The binder covers the exposed face of a β-sheet, where leucines and small polar residues form a patch ringed by arginines, and reaches across to a nearby helix. This surface belongs to the target, a carboxypeptidase regulatory-like domain-containing protein from Natronococcus, possibly shown here as a single domain.

Target sequence: MRTTRSLVLEVDTDEVLLGEPVTVRVRDRLQNPIEGVTVSSRRKAVRTDETGRCQLTFHAPGLWSLTATKSSEGELTYRPATALIRAVTRPAMAQRVRRIAACSE

Starting minibinder, 82 residues: SGLTYREMYAILERAIASGELADFYEALRLFKDFMEEKDKAPVDFNIEPQFREDPEAMEEFFRLLLKFAKAIYAEDEAAKAQ

Backbone model:
Amino acid sequence: MRTTRSLVLEVDTDEVLLGEPVTVRVRDRLQNPIEGVTVSSRRKAVRTDETGRCQLTFHAPGLWSLTATKSSEGELTYRPATALIRAVTRPAMAQRVRRIAACSE
Amino acid sequence: SGLTYREMYAILERAIASGELADFYEALRLFKDFMEEKDKAPVDFNIEPQFREDPEAMEEFFRLLLKFAKAIYAEDEAAKAQ
């Protein structure tokens, strides 16, 4: 019997500064972390640890996709997941923060 | 591009409703141009091979695009209110 386990890819924040690591998490739909998941973007890939976490760093601004995949284990298959991250420069991030803060009046 | 955020939402939602890969790729092209204009930064993401032939995966991806577009719209509206 074949069983499919859906990967859920989560990021701590959907905006990151260039050169600063972003932590991503992979879990199943039951909130169980999944170790050994490959999280990849264009030219880089990292693997999740026993808590389902890994870190990625981006060096060009823009909107980037991340894909989580894991090889099948016997009859267990893993459905891939995708997340998006917006990589920004420090001046662009500071401008966003100021605009959001001004709205809190 | 000249599109509003609301028009871009409708384009993304229409592609999701159709479920056709061709509609997803046309909508993706329009979204890339739209976001590069609005955000003044490159939109450079790679569609992984497992998504290129899978309408269900493309729908999930498009729901993430909608989430991002709505978040950026909210930031822009907040900036206008100052």

All structures and binding outcomes here are computed, not measured.

At the start, a binder loop containing P42, D44 and N46 runs along a target strand, making backbone hydrogen bonds to its L63 and S65. The binder's third helix lies over target P80 and T82, while its fourth sets F61, L64 and F68 around target L84. Each step edits the baseline, meaning the best design so far, and is compared with it.

## Step 1: F51E and F68I

Q: How does the F51E, F68I variant compare with the starting design in predicted affinity?

A: It falls short, and both edits are dropped. Binder F51 rests on target T82, and binder F68 on target D14, L63 and L84. The variant cannot be placed reliably. Trading these rings for a charge and a smaller side chain plausibly costs nonpolar contact, though neither edit is isolated.

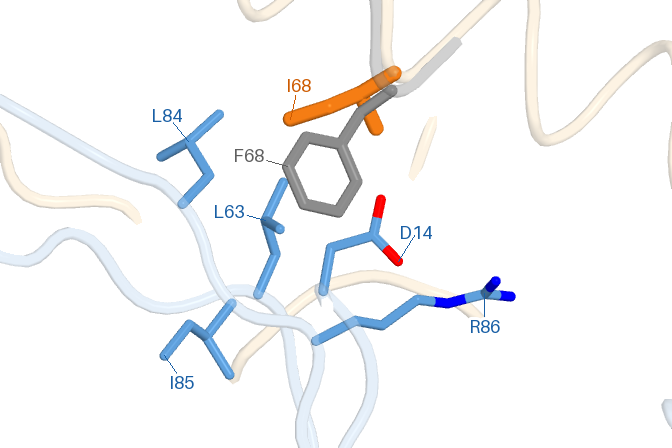
F68I overlaid on the earlier pose, with the old side chain gray, the new one orange, and target residues including L63, L84 and R86 blue. In every panel, a dashed line is a polar contact in that particular model; the discussion ignores those that don't recur across predictions.

## Step 2: A79E

Q: How does A79E fare against the target?

A: It is predicted to fare about equally, so the baseline stays. Binder A79, late in the fourth helix, touches target R99. Glutamate could pair with that arginine, but the variant's pose is too uncertain to tell.

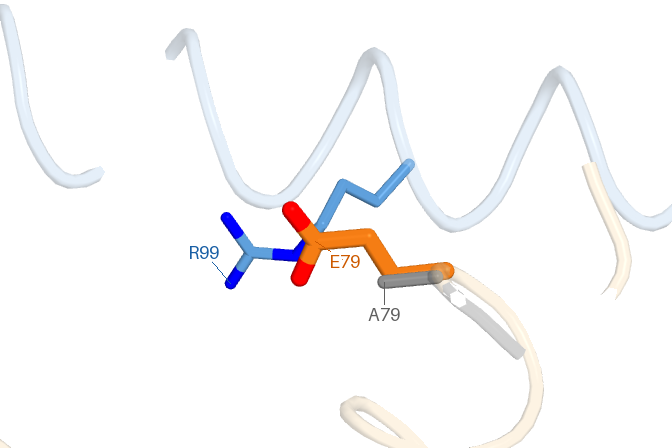
A79E overlaid on the earlier pose, beside target R99.

## Step 3: N46S and L64F

Q: Will the target be bound less tightly after N46S and L64F?

A: Yes, less tightly by prediction, and neither is kept. Binder N46 makes a backbone hydrogen bond to target S65, and binder L64 sits against target A83 and L84. A phenyl ring may crowd that site, but with two edits and no dependable pose, the cause stays open.

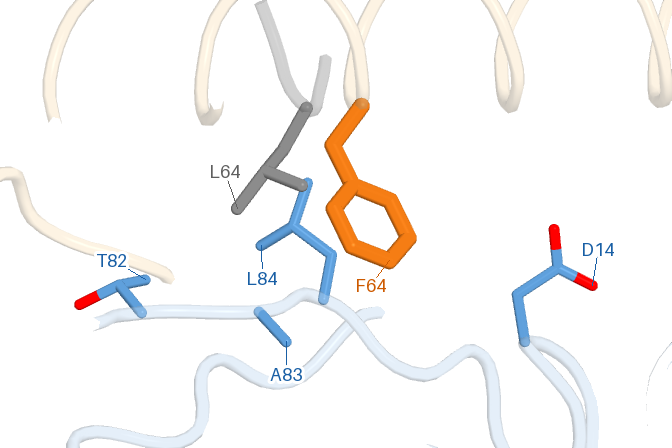
L64F near target D14, T82, A83 and L84.

## Step 4: F45L

Q: Does F45L leave affinity intact?

A: No, predicted affinity increases, and F45L enters the baseline. In the binder's loop, F45 leans on target L63, whereas the leucine only grazes target S65 and L84. Binder F31 now meets target L63, so the smaller side chain may let its neighbours settle against the sheet.

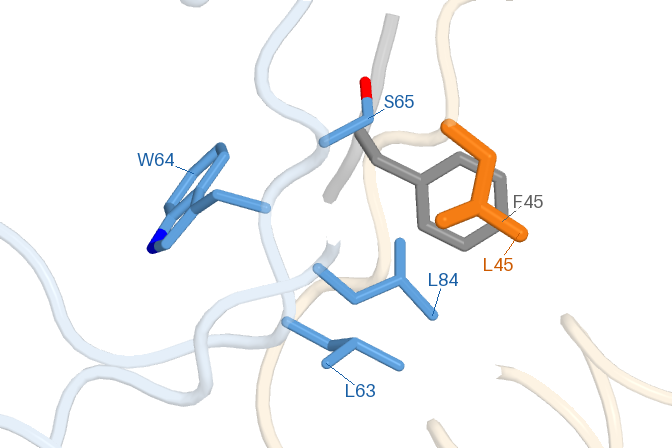
F45L with target L63, W64, S65 and L84.

## Step 5: E56Y and A79E

Q: How does the E56Y, A79E variant compare with the baseline?

A: It matches the baseline closely in computed affinity and is not adopted. Binder position 56 only skims target R79 with either side chain. Binder E79 forms a salt bridge with target R99, where this baseline's alanine has no lasting contact. Exposed ion pairs often earn little because water competes for both partners, which may apply here.

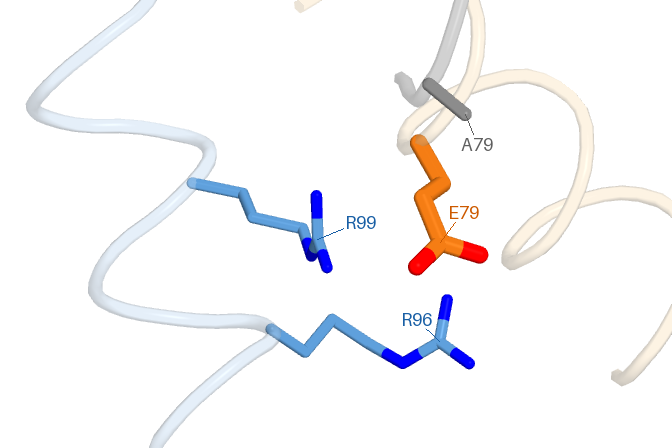
A79E with target R96 and R99.

## Step 6: D44E and D54L

Q: How does the binder fare with D44E and D54L?

A: It fares worse in the prediction, and the baseline stands. Binder E44 keeps the backbone hydrogen bonds to target L63 and S65 and adds a salt bridge to target R42. Leucine at binder loop position 54, however, gives up a salt bridge to target R79 and finds no stable replacement. That loss seems the likelier cause, though it is not tested alone.

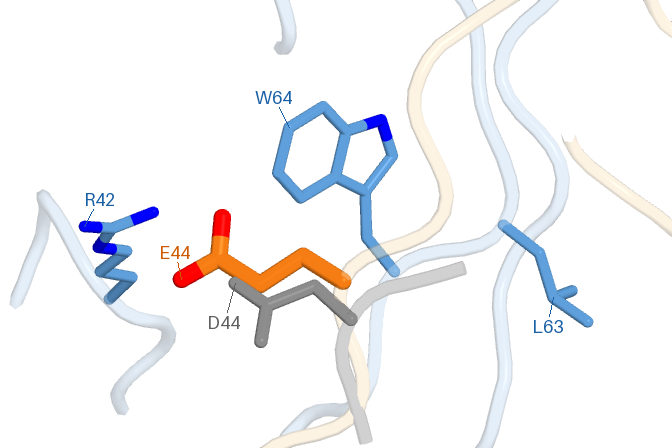
D44E with target R42, L63 and W64.

## Step 7: F68L

Q: Will F68L loosen the hold on the target?

A: Yes, modelled binding is weaker, so F68 stays. From the fourth helix, its ring spans target D14, L63, L84 and R86, while leucine reaches only L63. The site appears to need breadth as well as hydrophobicity, which also fits the isoleucine variant in step 1.

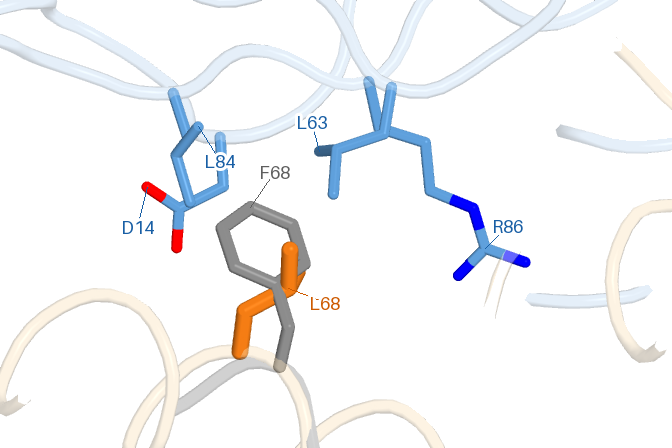
F68L with target D14, L63, L84 and R86.

## Step 8: L64W and K67H

Q: Do L64W and K67H leave affinity intact?

A: No, predicted affinity drops sharply, and both are discarded. In the baseline, binder L64 lies on target A83 and L84, and binder K67 pairs with target D14. The variant has no trustworthy pose. Tryptophan may be too bulky, and mostly neutral histidine would be a poor salt-bridge partner.

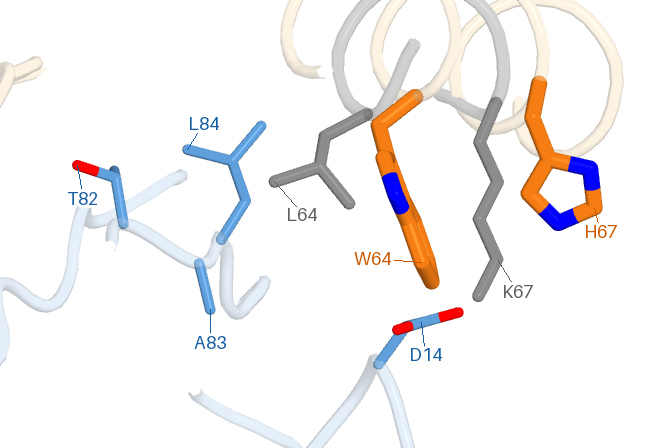
L64W and K67H overlaid on the earlier pose, near target D14, A83 and L84.

## Step 9: E48S and L65V

Q: How does the E48S, L65V variant measure up to the baseline?

A: Its computed affinity falls short, so neither edit is kept. Binder loop residue E48 lies against target T67, which serine hardly reaches. Binder position 65 just brushes target L84 before and after. The visible loss is at position 48, but valine, a poorer helix former, could also contribute.

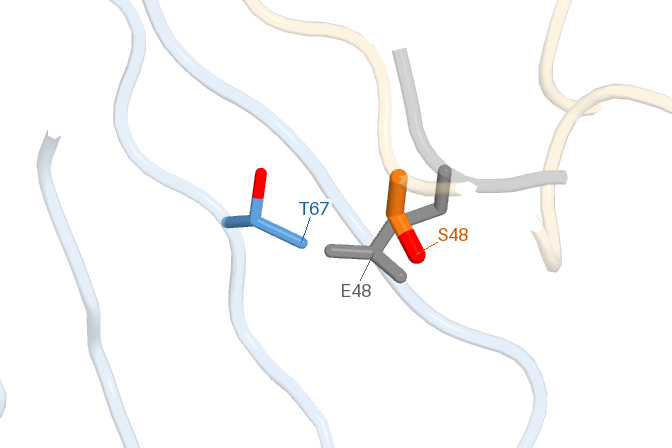
E48S beside target T67.

## Step 10: V43I and E75F

Q: How do V43I and E75F fare together?

A: They are predicted to fare far worse and are set aside. Binder V43 touches target L63, while binder E75 pairs with target R86 despite the like charge of target E15 nearby. Phenylalanine cannot make that salt bridge, and isoleucine adds bulk to the loop. The variant's placement is too uncertain to confirm either explanation.

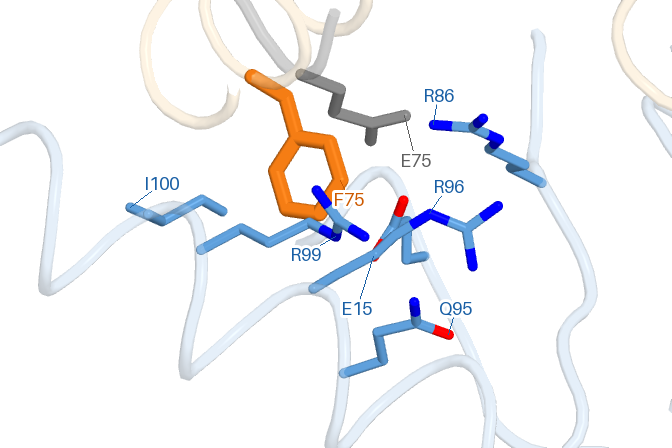
E75F overlaid on the earlier pose, near target E15, R86, R96 and R99.

## Step 11: I47L and F51V

Q: Will the target be bound less tightly after I47L and F51V?

A: No, far more tightly by prediction, and both join the baseline. Binder I47 has no persistent contact, whereas leucine lightly touches target S65, T67 and T82. Binder V51 meets target P80 and T82, where this baseline's phenylalanine meets only P80.

Elsewhere, binder D44 and L45 gain contact with target R42 and L63 respectively, and binder E48 hydrogen-bonds to target S40, although binder F68 leaves target D14. The pair seems to seat the whole loop better.

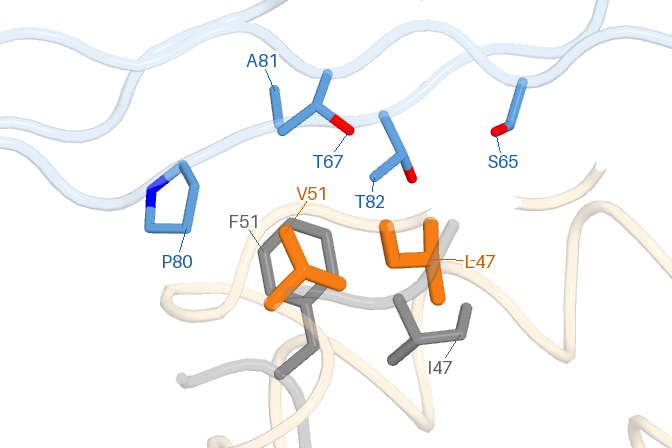
F51V and I47L with target S65, T67, P80 and T82.

## Step 12: D44V and Q50L

Q: Is affinity intact after D44V and Q50L?

A: No, computed affinity falls steeply, and the baseline stays. Binder V44 retains the backbone hydrogen bonds but loses the salt bridge to target R42. Binder L50 keeps target P80 but loses T69, and binder L45 comes off target L63. Polar side chains may suit these sites better, though their separate roles are unresolved.

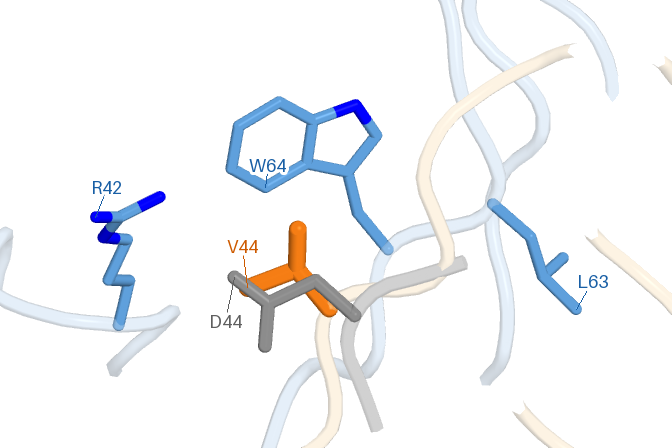
D44V with target R42, L63 and W64.

## Step 13: L47P

Q: How does L47P compare with the baseline?

A: It falls far short in predicted affinity, so L47 stays. The light contacts with target S65, T67 and T82 vanish, and binder D44 and N46 both lose their backbone hydrogen bonds to target S65. Proline restricts the backbone and probably bends the loop away from the target strand.

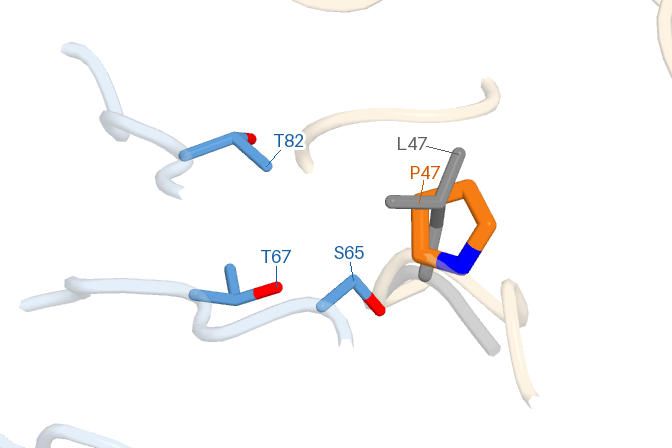
L47P with target S65, T67 and T82.

## Step 14: D44H and L65P

Q: How does the binder fare with D44H and L65P?

A: About equally, according to the prediction, and neither is adopted. Binder H44 preserves the backbone pairing without the salt bridge to target R42, so that bridge appears dispensable here. Binder P65 only skims target L84, which leucine contacts fully.

Proline usually disrupts helices, but it may be offset by new contacts from binder D54, A57 and E60 to target R79, P80 and T82. Binder L45, E48 and F61 also lose contacts, so the balance is hard to read.

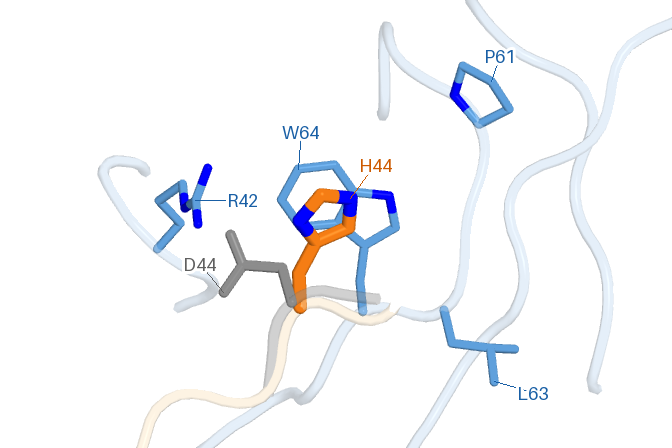
D44H with target R42, P61, L63 and W64.

## Step 15: I72Q

Q: Will I72Q weaken binding?

A: No, modelled binding is tighter, and Q72 is carried forward. In the fourth helix, isoleucine simply rests against target R86, while glutamine hydrogen-bonds to it. An amide is a natural partner for arginine, and this apparently outweighs binder L45 losing touch with target L63.

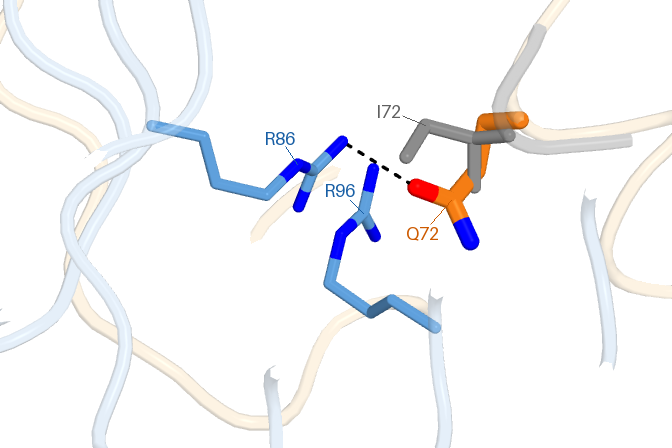
I72Q with target R86 and R96.

## Step 16: P42E and F61L

Q: Do P42E and F61L leave affinity intact?

A: No, predicted affinity drops greatly, and both are rejected. Binder E42 keeps the backbone bond to target L63 and adds a salt bridge to target R42. But binder F61 covers target S65, T82 and L84, and leucine only grazes the last two. Binder V51 and F68 also lose target T82 and L84 respectively, though binder L45 gains target S65. Looser central packing is a plausible cause, as is losing proline's rigidity.

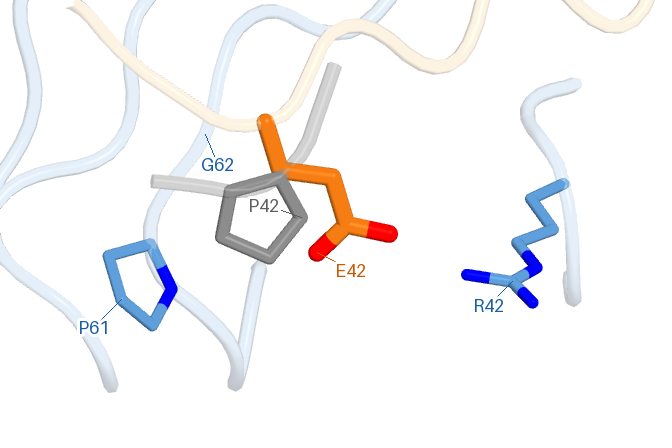
P42E with target R42, P61 and G62.

## Step 17: D39Y

Q: How does D39Y compare with the baseline?

A: It is a close match in predicted affinity and is not kept. In the second helix, binder D39 forms a salt bridge with target R86. Tyrosine instead hydrogen-bonds to that arginine and lies against it and target G62, while binder E75 takes up a salt bridge to it. The exchange seems roughly even.

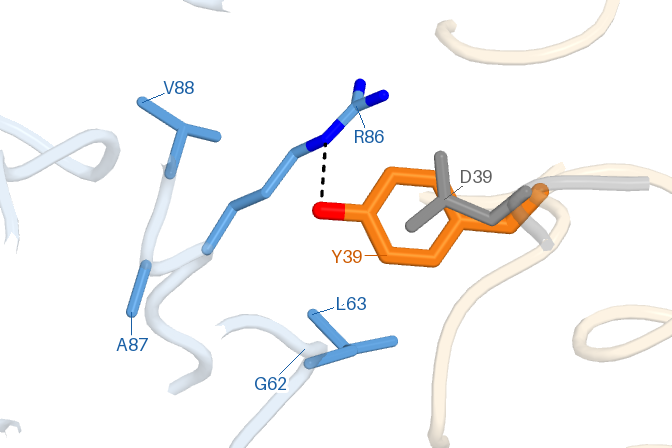
D39Y with target G62, L63 and R86.

## Step 18: L64I

Q: How does L64I fare against the target?

A: It is expected to bind about equally, and L64 remains. Isoleucine keeps contact with target L84 but lets go of A83. Taken with steps 3 and 8, this suggests that the site tolerates a similarly sized aliphatic residue more readily than an aromatic one.

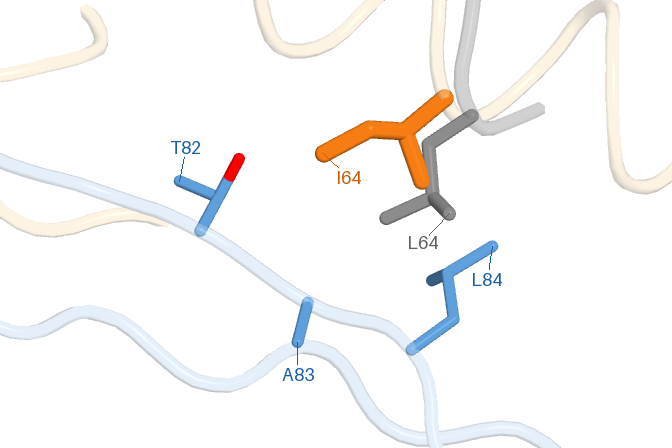
L64I with target T82, A83 and L84.

## Step 19: D39M and A79Y

Q: Will the target be bound less tightly after D39M and A79Y?

A: No, more tightly by prediction, and both enter the baseline. Binder M39 trades the salt bridge for packing against target L63 and R86, and binder L45 regains target L63. Binder Y79 rests on target R99, as alanine does, but offers a broader surface. Added nonpolar contact at either site could explain the gain.

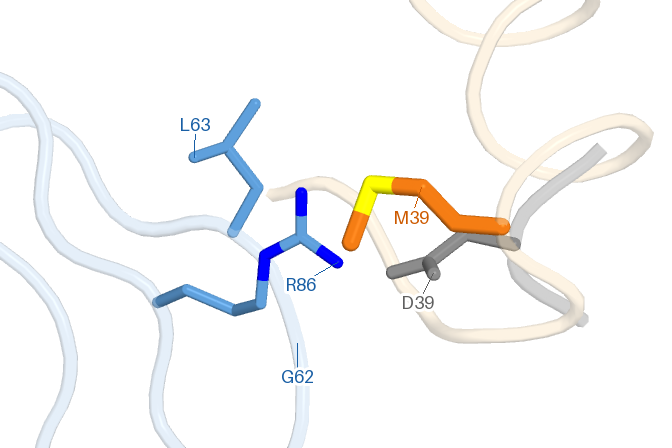
D39M with target G62, L63 and R86.

## The resulting design

The best design overall comes from step 19. It carries D39M, F45L, I47L, F51V, I72Q and A79Y, and is predicted to bind far better than the start, with a confidently modelled interface.

Final sequence: SGLTYREMYAILERAIASGELADFYEALRLFKDFMEEKMKAPVDLNLEPQVREDPEAMEEFFRLLLKFAKAQYAEDEAYKAQ

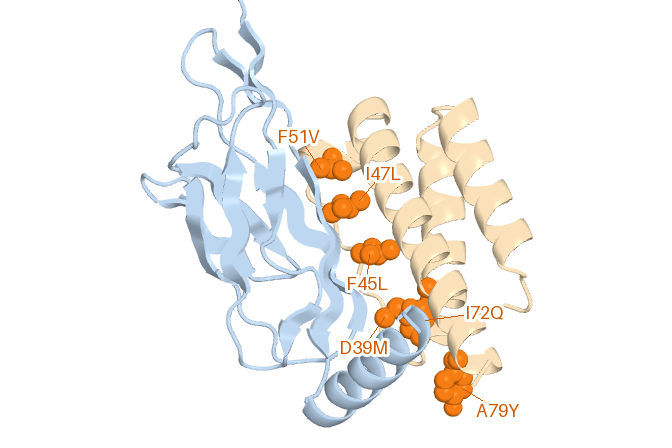
The whole final complex, with the target pale blue, the binder pale orange, and side chains that differ from the start as orange spheres.

## What this target wants

The predictions favor a binder loop whose positions 42, 44 and 46 make backbone hydrogen bonds along target L63 and S65. Around them, they favor leucine at binder position 45, and leucine at 47 together with valine at 51. Over target L84, they favor broad rings at binder positions 68 and, less certainly, 61, with a medium aliphatic residue at 64.

Near target R86, the preferred binder offers a hydrogen-bonding glutamine at 72 and methionine at 39, the latter tested only with tyrosine at 79. Extra salt bridges to the surrounding arginines bring no dependable predicted gain.

The predictions argue against proline at binder position 47 and a smaller residue at 68. On the weaker evidence of paired edits, they also discourage aromatics at 64 and stripping the charged or polar contacts from binder E48, Q50, D54, K67 and E75.